Researcher: The target is a DUF7344 domain-containing protein: MAKSTEAVTNTFSILADSVRRYVLYYLDEQETPVSLDRLATRVAAWHTDSTPDAVDDATLAEIRTALHHVHLPKLTEAGYITWNADTHTIRRGPNFDENAPLLRLMADHEDELAAGCL

The starting antibody Fv is: VH: EVQLVESGGGLVKPGGSLRLSCAASGFTFDNNDMHWVRQTPEKRLEWVATIRPSGIISYFPDSVKGRFTISRDNAKNSLYLQMNSLRAEDTAVYYCAREYHDNDDDDSYGMDVWGQGTTVTVSS VL: DIVMTQTPLSLSVTPGQPASISCKSSQRVDNIFSDSTVNWYLQKPGQSPQLLIYYDTSRASGVPDRFSGSGSGTDFTLKISRVEAEDVGVYYCMQRQGRIKTFGGGTKVEIK

The predicted pose of the binder on its target:
């Protein structure tokens, strides 16, 4: 069951950040768990419009730090992911699959924009 | 011991239906993505379906989309494939497969445990 | 549609000699939000497929170190450094592109 107006506002707050949207899109396209290292590499590659192999160490470290301290905690609190801080693995959380249709629609739109349809 | 056992295969006429079952044991079933993969008489492997641990989200290739549904009962450690509107090209050995992951240590990485398969023959 | 083309279709290998199997994807992934990775499976006669290699290069548990995977982009290779009698079977690559999984046509390996 959908939550109140506050729950809707919180959902928009979570989805407003492009890094958090990318994390959710990636998790929707992969079997889970995924490691923080793999996730950070993919986010960094997306952020720099490059291949995973081309991501420099400084950018990767910045993204990893932001995921660890800002984005993963927010996604965990909202129930979109569960996160094992000891092993640094991420799974889809209890609220993920009920929101998957919205995430897929948004991902398809953003993927088309990334393919050069500006 | 991690084990998957398929059942429910048989002979069916074109246009018919069949329901396959897969009994899982030896692992935490409700943490794993689960798959069906079939092997044709020509020995080609074809991915058929995936279902997430929640049972809410599933995926299919275009070849079976709309005709097959996948479901799971996590309380019974069981996976199911409902096949409707069967065609001759659906004739195959059907395997269930576990998506491997360690809850604590690694990425999810592939279908590490397969059942022995159950044979479906679609023929008039 | 992505097609995985596997070559050769069959190999006859003298015991102790190396073998190499190639797998080529027809195109790169369009979806920037997904990984594209290749797994390798072996189906021994009368058995179900078994996982050998995942994420292009990583050996699954219990797989001997004579098996190695390599490649990137659209070109992937499985190598067996010294083929043994127990290695007989059909080898399949599989590309995982996000939720979509596509198998190659298989390579039959025989001892000769």

Modeller: Every structure and binding outcome here is computed, not measured.

Researcher: Numbering each chain sequentially, what does light-chain I32R/F33W/R99E do?

Modeller: Light-chain Ile32 makes backbone hydrogen bonds to target Tyr22 and Asp111, and its neighbour Phe33 lies against a helical patch including target Tyr22, Tyr25 and Ala107. Light-chain Arg99 pairs with target Asp28 and Glu29. The modelled interaction gets much weaker. The tryptophan still reaches the patch, but the glutamate loses both salt bridges and sits near target Glu31, suggesting charge repulsion.

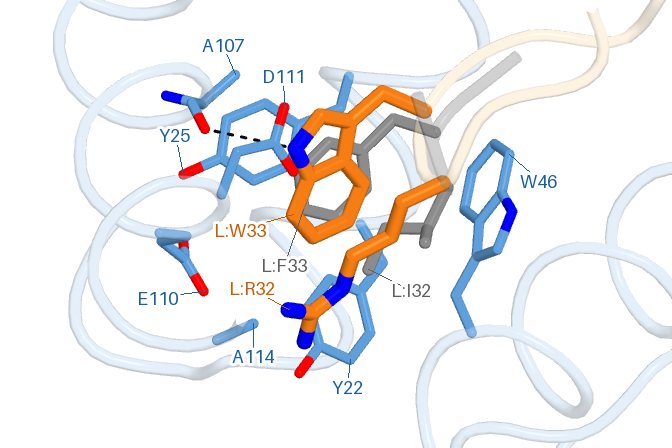
Light-chain I32R/F33W, old side chains gray and new orange, with target Tyr22, Tyr25, Trp46 and Asp111 in blue. Each close-up shows one of several predicted models, with close polar atoms joined by dashes; the discussion ignores those that don't recur across predictions.

Researcher: What about heavy-chain N103S with light-chain S34V/R99S?

Modeller: Heavy-chain Asn103 has no stable contact, light-chain Ser34 bonds through its backbone to target Arg42, and light-chain Arg99 has its salt bridges. The predicted effect is negative. The pose shifts and those interactions disappear. A new backbone bond from light-chain Ser99 to target Glu29 apparently cannot compensate.

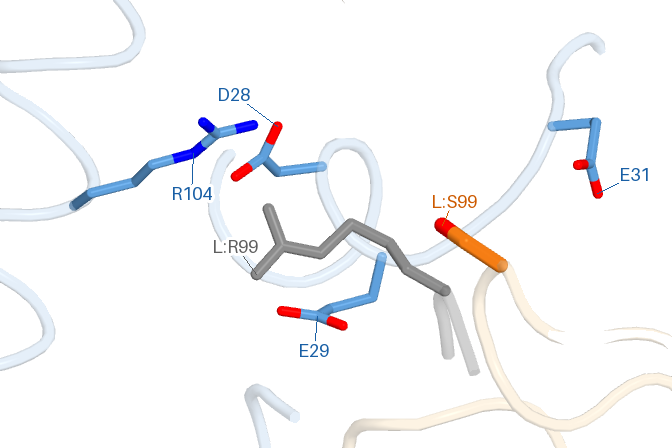
Light-chain R99S beside target Asp28, Glu29, Glu31 and Arg104.

Researcher: And heavy-chain I57T with light-chain D35Y/K101R?

Modeller: The isoleucine rests against target Asp97 and Ala100, the aspartate bonds to target Tyr26 and Arg42, and the lysine pairs with target Glu31. This mutant is a far poorer predicted binder. It has no reliable placement, so contacts cannot explain why.

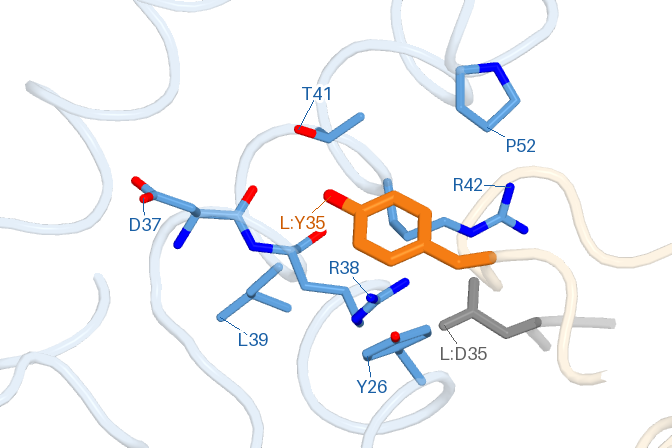
Light-chain D35Y overlaid on the parent's pose, near target Tyr26, Arg38 and Arg42.

Researcher: How does heavy-chain E99T/Y109N with light-chain R99F fare?

Modeller: Heavy-chain Glu99 faces the like-charged target Glu31, while heavy-chain Tyr109 has no lasting contact. Light-chain Arg99, despite its salt bridges, lies near target Arg104. These swaps are predicted to strengthen binding, and the mutant becomes the parent. The threonine hydrogen-bonds to target Glu31, the phenylalanine covers target Glu29, Gln30 and Glu31, and the asparagine stays unengaged. Replacing like-charge encounters with neutral contacts probably helps, though no swap is isolated.

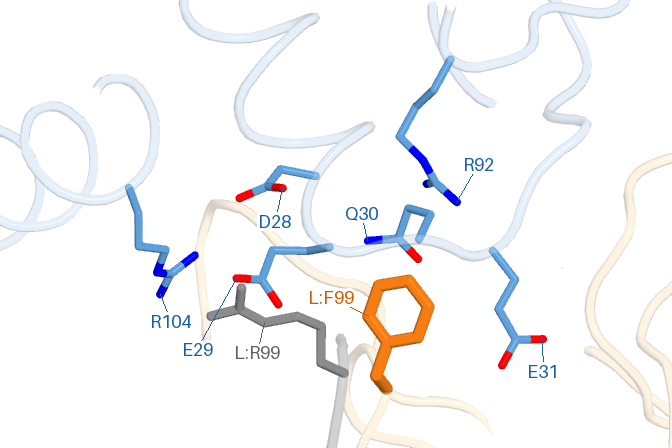
Light-chain R99F with target Glu29, Gln30, Glu31 and Arg104.

Researcher: What follows from heavy-chain D33E/R52K with light-chain D35S?

Modeller: All three original residues form salt bridges: heavy-chain Asp33 with target Arg92, heavy-chain Arg52 with target Asp28 and Asp97, and light-chain Asp35 with target Arg42. The predicted effect is strongly negative, with no dependable pose. The heavy-chain swaps conserve charge, so side-chain geometry may matter, but the serine could also be responsible.

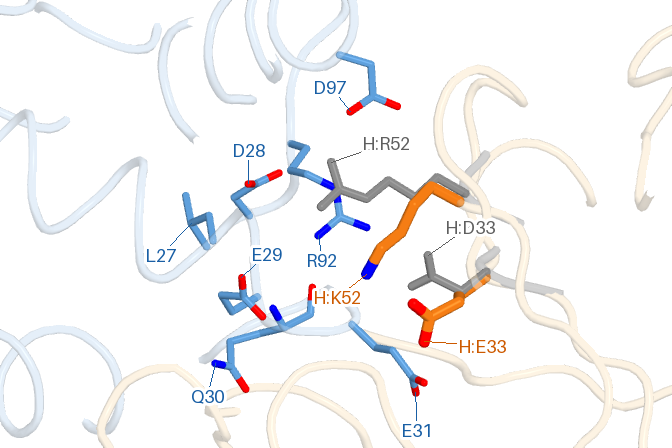
Heavy-chain D33E/R52K overlaid on the parent's pose, near target Asp28, Glu31, Arg92 and Asp97.

Researcher: And heavy-chain H35Y/P53W with light-chain D35F?

Modeller: The histidine grazes target Glu31, the proline grazes target Arg92, and the aspartate bonds to target Tyr26 and Arg42. Predicted binding is about unchanged, and the parent stays. The tyrosine hydrogen-bonds to target Glu31, the tryptophan to target Arg92's backbone, and the phenylalanine trades polar bonds for packing. Gains and losses may cancel.

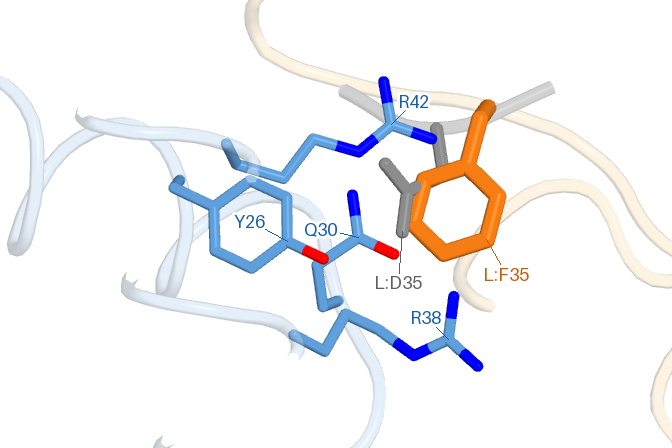
Light-chain D35F among target Tyr26, Gln30, Arg38 and Arg42.

Researcher: What about heavy-chain D105T/D107S with light-chain F33I?

Modeller: Heavy-chain Asp105 shares a backbone bond with target Thr87. Heavy-chain Asp107 hydrogen-bonds to target Ser35 and pairs with target Arg38, while light-chain Phe33 covers the helical patch. The modelled interaction gets weaker. Both heavy-chain positions lose those bonds, and the isoleucine misses target Tyr22 and Ala107. Either kind of loss could contribute.

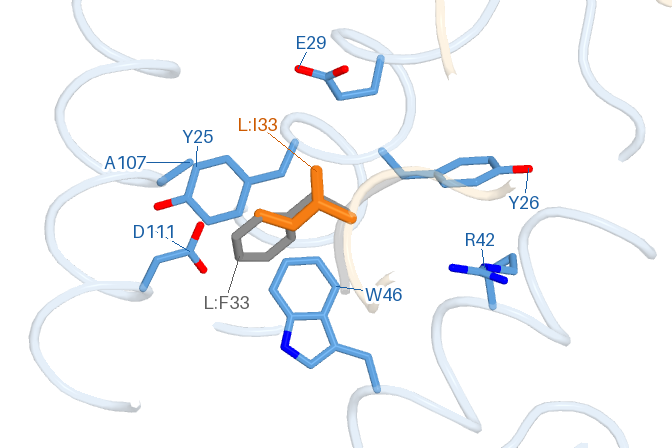
Light-chain F33I with target Tyr25, Glu29 and Ala107.

Researcher: How about heavy-chain I57V/D107N with light-chain F99Y?

Modeller: The isoleucine touches target Asp97, the aspartate holds target Ser35 and Arg38, and the phenylalanine spans target Glu29 to Glu31. This is a poorer predicted binder. Valine and tyrosine preserve the packing, and tyrosine adds hydrogen bonds, but asparagine has no steady partner. Losing the charge opposite target Arg38 is the likeliest cost.

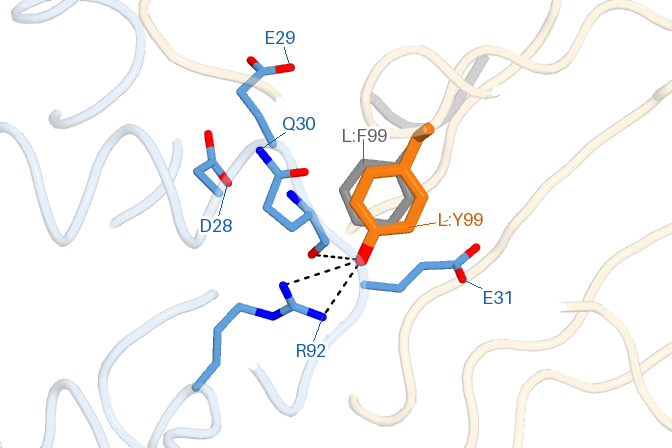
Light-chain F99Y beside target Glu29, Gln30, Glu31 and Arg92.

Researcher: What does heavy-chain D105L/D106G with light-chain I32R do?

Modeller: Heavy-chain Asp105 bonds to target Thr87, and heavy-chain Asp106 skims target Pro33 and Thr89. Light-chain Ile32 makes backbone bonds to target Tyr22 and Arg42. The predicted effect is positive, making this the parent. The arginine forms a salt bridge with target Asp111, leucine and glycine only brush the surface, and heavy-chain His101 engages target Pro33 and Arg91. The bridge and a resettled loop may both help. I32R lacks that bridge in the first mutant, so its value probably depends on context.

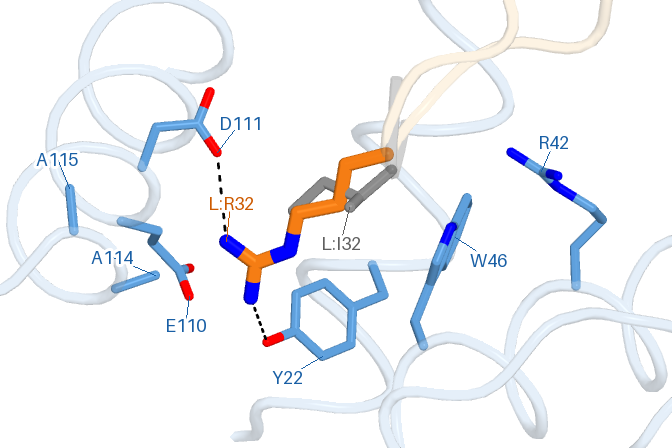
Light-chain I32R with target Tyr22, Arg42 and Asp111.

Researcher: And heavy-chain R52Y with light-chain F33I/F99H?

Modeller: Heavy-chain Arg52 bridges target Asp28 and Asp97. Light-chain Phe33 nestles against target Tyr22, Tyr25, Trp46 and Ala107, and light-chain Phe99 spans target Glu29 to Glu31. The swaps are predicted to weaken binding greatly. Tyrosine keeps a hydrogen bond to target Asp28's backbone but cannot form salt bridges, and both light-chain replacements cover less surface. These losses probably compound.

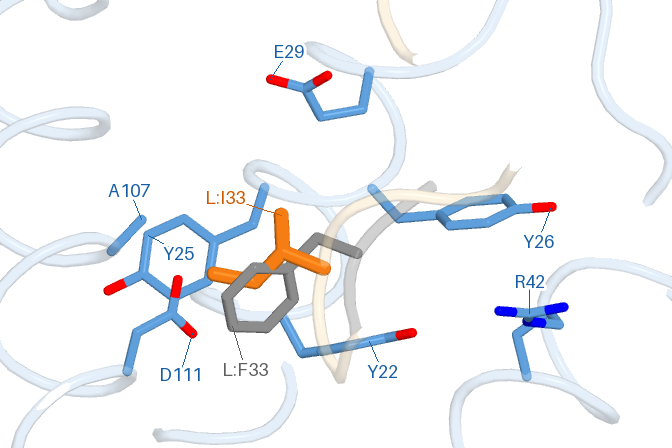
Light-chain F33I near target Tyr22, Tyr25 and Ala107.

Researcher: What about heavy-chain R52K/Y59L with light-chain R96P?

Modeller: Alongside heavy-chain Arg52's salt bridges, heavy-chain Tyr59 hydrogen-bonds to target Arg104, and light-chain Arg96 pairs with target Glu31. The modelled interaction gets far weaker. No trustworthy pose emerges, so lost polar bonds or a proline-distorted loop remain guesses.

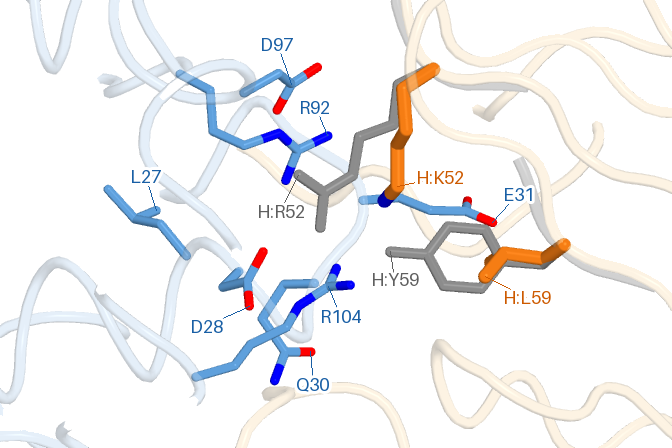
Heavy-chain R52K/Y59L overlaid on the parent's pose, near target Asp28, Asp97 and Arg104.

Researcher: How does heavy-chain R52D with light-chain F33W/F99N fare?

Modeller: These again replace the arginine between target Asp28 and Asp97 and the phenylalanines on the helical patch and target Glu29 to Glu31. It is a much poorer predicted binder. The pose moves, leaving the aspartate just brushing target Arg91. Tryptophan retains the patch, while asparagine covers less. Reversing the charge beside two target acids is a plausible cause.

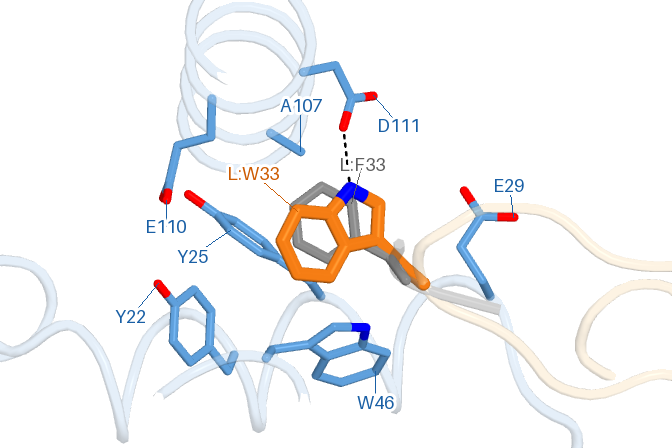
Light-chain F33W among target Tyr22, Tyr25, Trp46 and Asp111.

Researcher: And heavy-chain G106S with light-chain F33N/F99L?

Modeller: The glycine skims target Pro33 and Thr89, and the phenylalanines cover those same two surfaces. The predicted effect is strongly negative. Serine sits much as glycine does, but asparagine keeps only target Tyr25 and leucine only target Glu29. That suggests broad aromatic faces suit these sites.

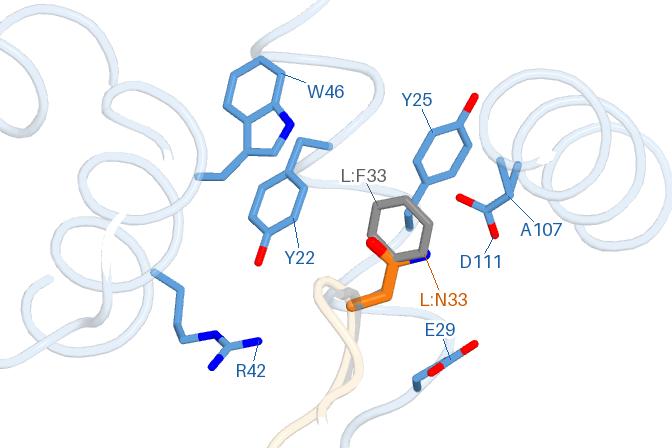
Light-chain F33N with target Tyr22, Tyr25, Trp46 and Ala107.

Researcher: What happens with heavy-chain I57H/H101Y and light-chain Y55Q?

Modeller: Heavy-chain Ile57 touches target Asp97, heavy-chain His101 engages target Pro33 and Arg91, and light-chain Tyr55 leans on target Arg38. The modelled interaction gets much weaker. Heavy-chain His57 adds a hydrogen bond to target Arg104, but the other replacements largely disengage, and heavy-chain Asp107 loses its salt bridge. Those losses seem to outweigh the gain.

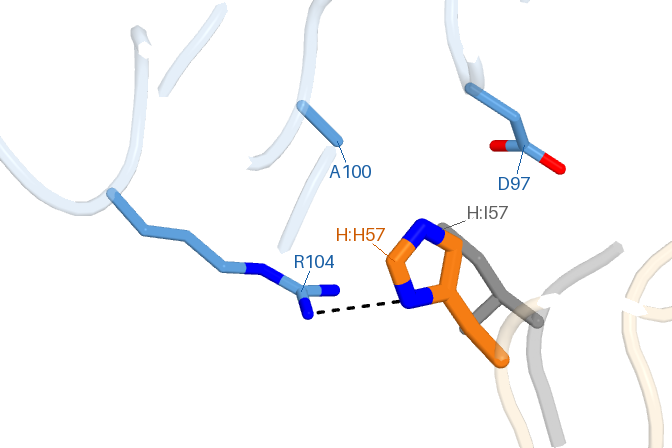
Heavy-chain I57H beside target Asp97, Ala100 and Arg104.

Researcher: What about heavy-chain I56R with light-chain S34P/G98M?

Modeller: The isoleucine rests on target Asp97, the serine contacts target Glu29 and Arg42, and the glycine grazes target Glu29. This mutant is a far poorer predicted binder, with no reliable pose to interpret. Adding proline or removing glycine might reshape the light-chain loops.

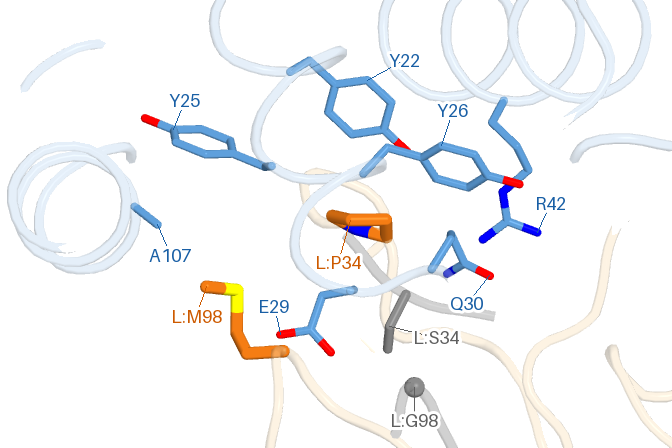
Light-chain S34P/G98M overlaid on the parent's pose, near target Tyr25, Glu29 and Arg42.

Researcher: And heavy-chain N31D/D107K with light-chain G98V?

Modeller: The asparagine's backbone bonds to target Arg91, the aspartate holds target Ser35 and Arg38, and the glycine skims target Glu29. The swaps are predicted to weaken binding sharply. Both heavy-chain positions lose those contacts, while valine still only brushes the target. Lysine is probably repelled by target Arg38.

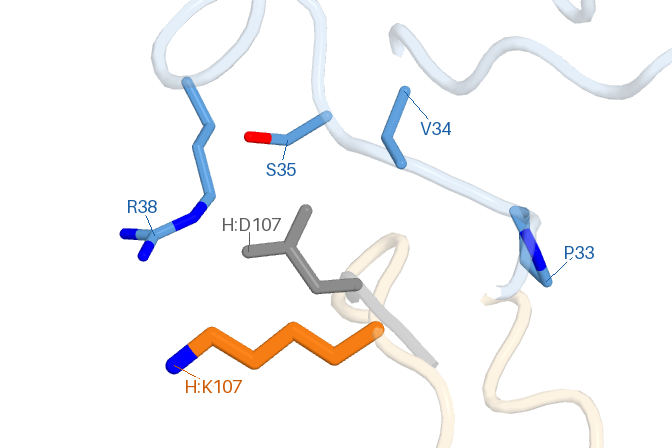
Heavy-chain D107K with target Pro33, Val34, Ser35 and Arg38.

Researcher: Which design is best overall?

Modeller: The one carrying heavy-chain E99T/D105L/D106G/Y109N and light-chain I32R/R99F, a far better predicted binder than the start: VH: EVQLVESGGGLVKPGGSLRLSCAASGFTFDNNDMHWVRQTPEKRLEWVATIRPSGIISYFPDSVKGRFTISRDNAKNSLYLQMNSLRAEDTAVYYCARTYHDNDLGDSNGMDVWGQGTTVTVSS VL: DIVMTQTPLSLSVTPGQPASISCKSSQRVDNRFSDSTVNWYLQKPGQSPQLLIYYDTSRASGVPDRFSGSGSGTDFTLKISRVEAEDVGVYYCMQRQGFIKTFGGGTKVEIK

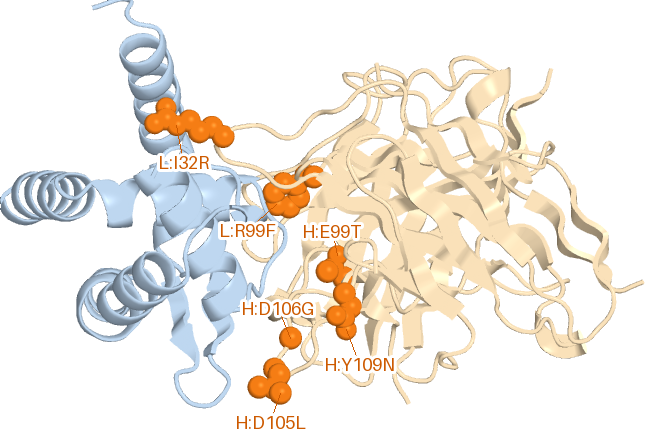
The final complex, target pale blue and binder pale orange, with side chains that differ from the start as orange spheres.

Researcher: What does this target want from a binder?

Modeller: The swaps come in groups, so individual preferences are inferred. The predictions favor locally matched charges: heavy-chain Arg52 between target Asp28 and Asp97, heavy-chain Asp107 at target Ser35 and Arg38, heavy-chain Asp33 at target Arg92, and light-chain Arg32 at target Asp111. Around target Glu31, they favor neutral heavy-chain Thr99 alongside positive light-chain Arg96 and Lys101.

They also favor rings: light-chain Phe33 on target Tyr22, Tyr25, Trp46 and Ala107, light-chain Phe99 across target Glu29 to Glu31, and heavy-chain His101 at target Pro33 and Arg91. They argue against adding acids near target Glu31, shrinking either phenylalanine, or replacing heavy-chain Arg52 or Asp107, even with similar residues.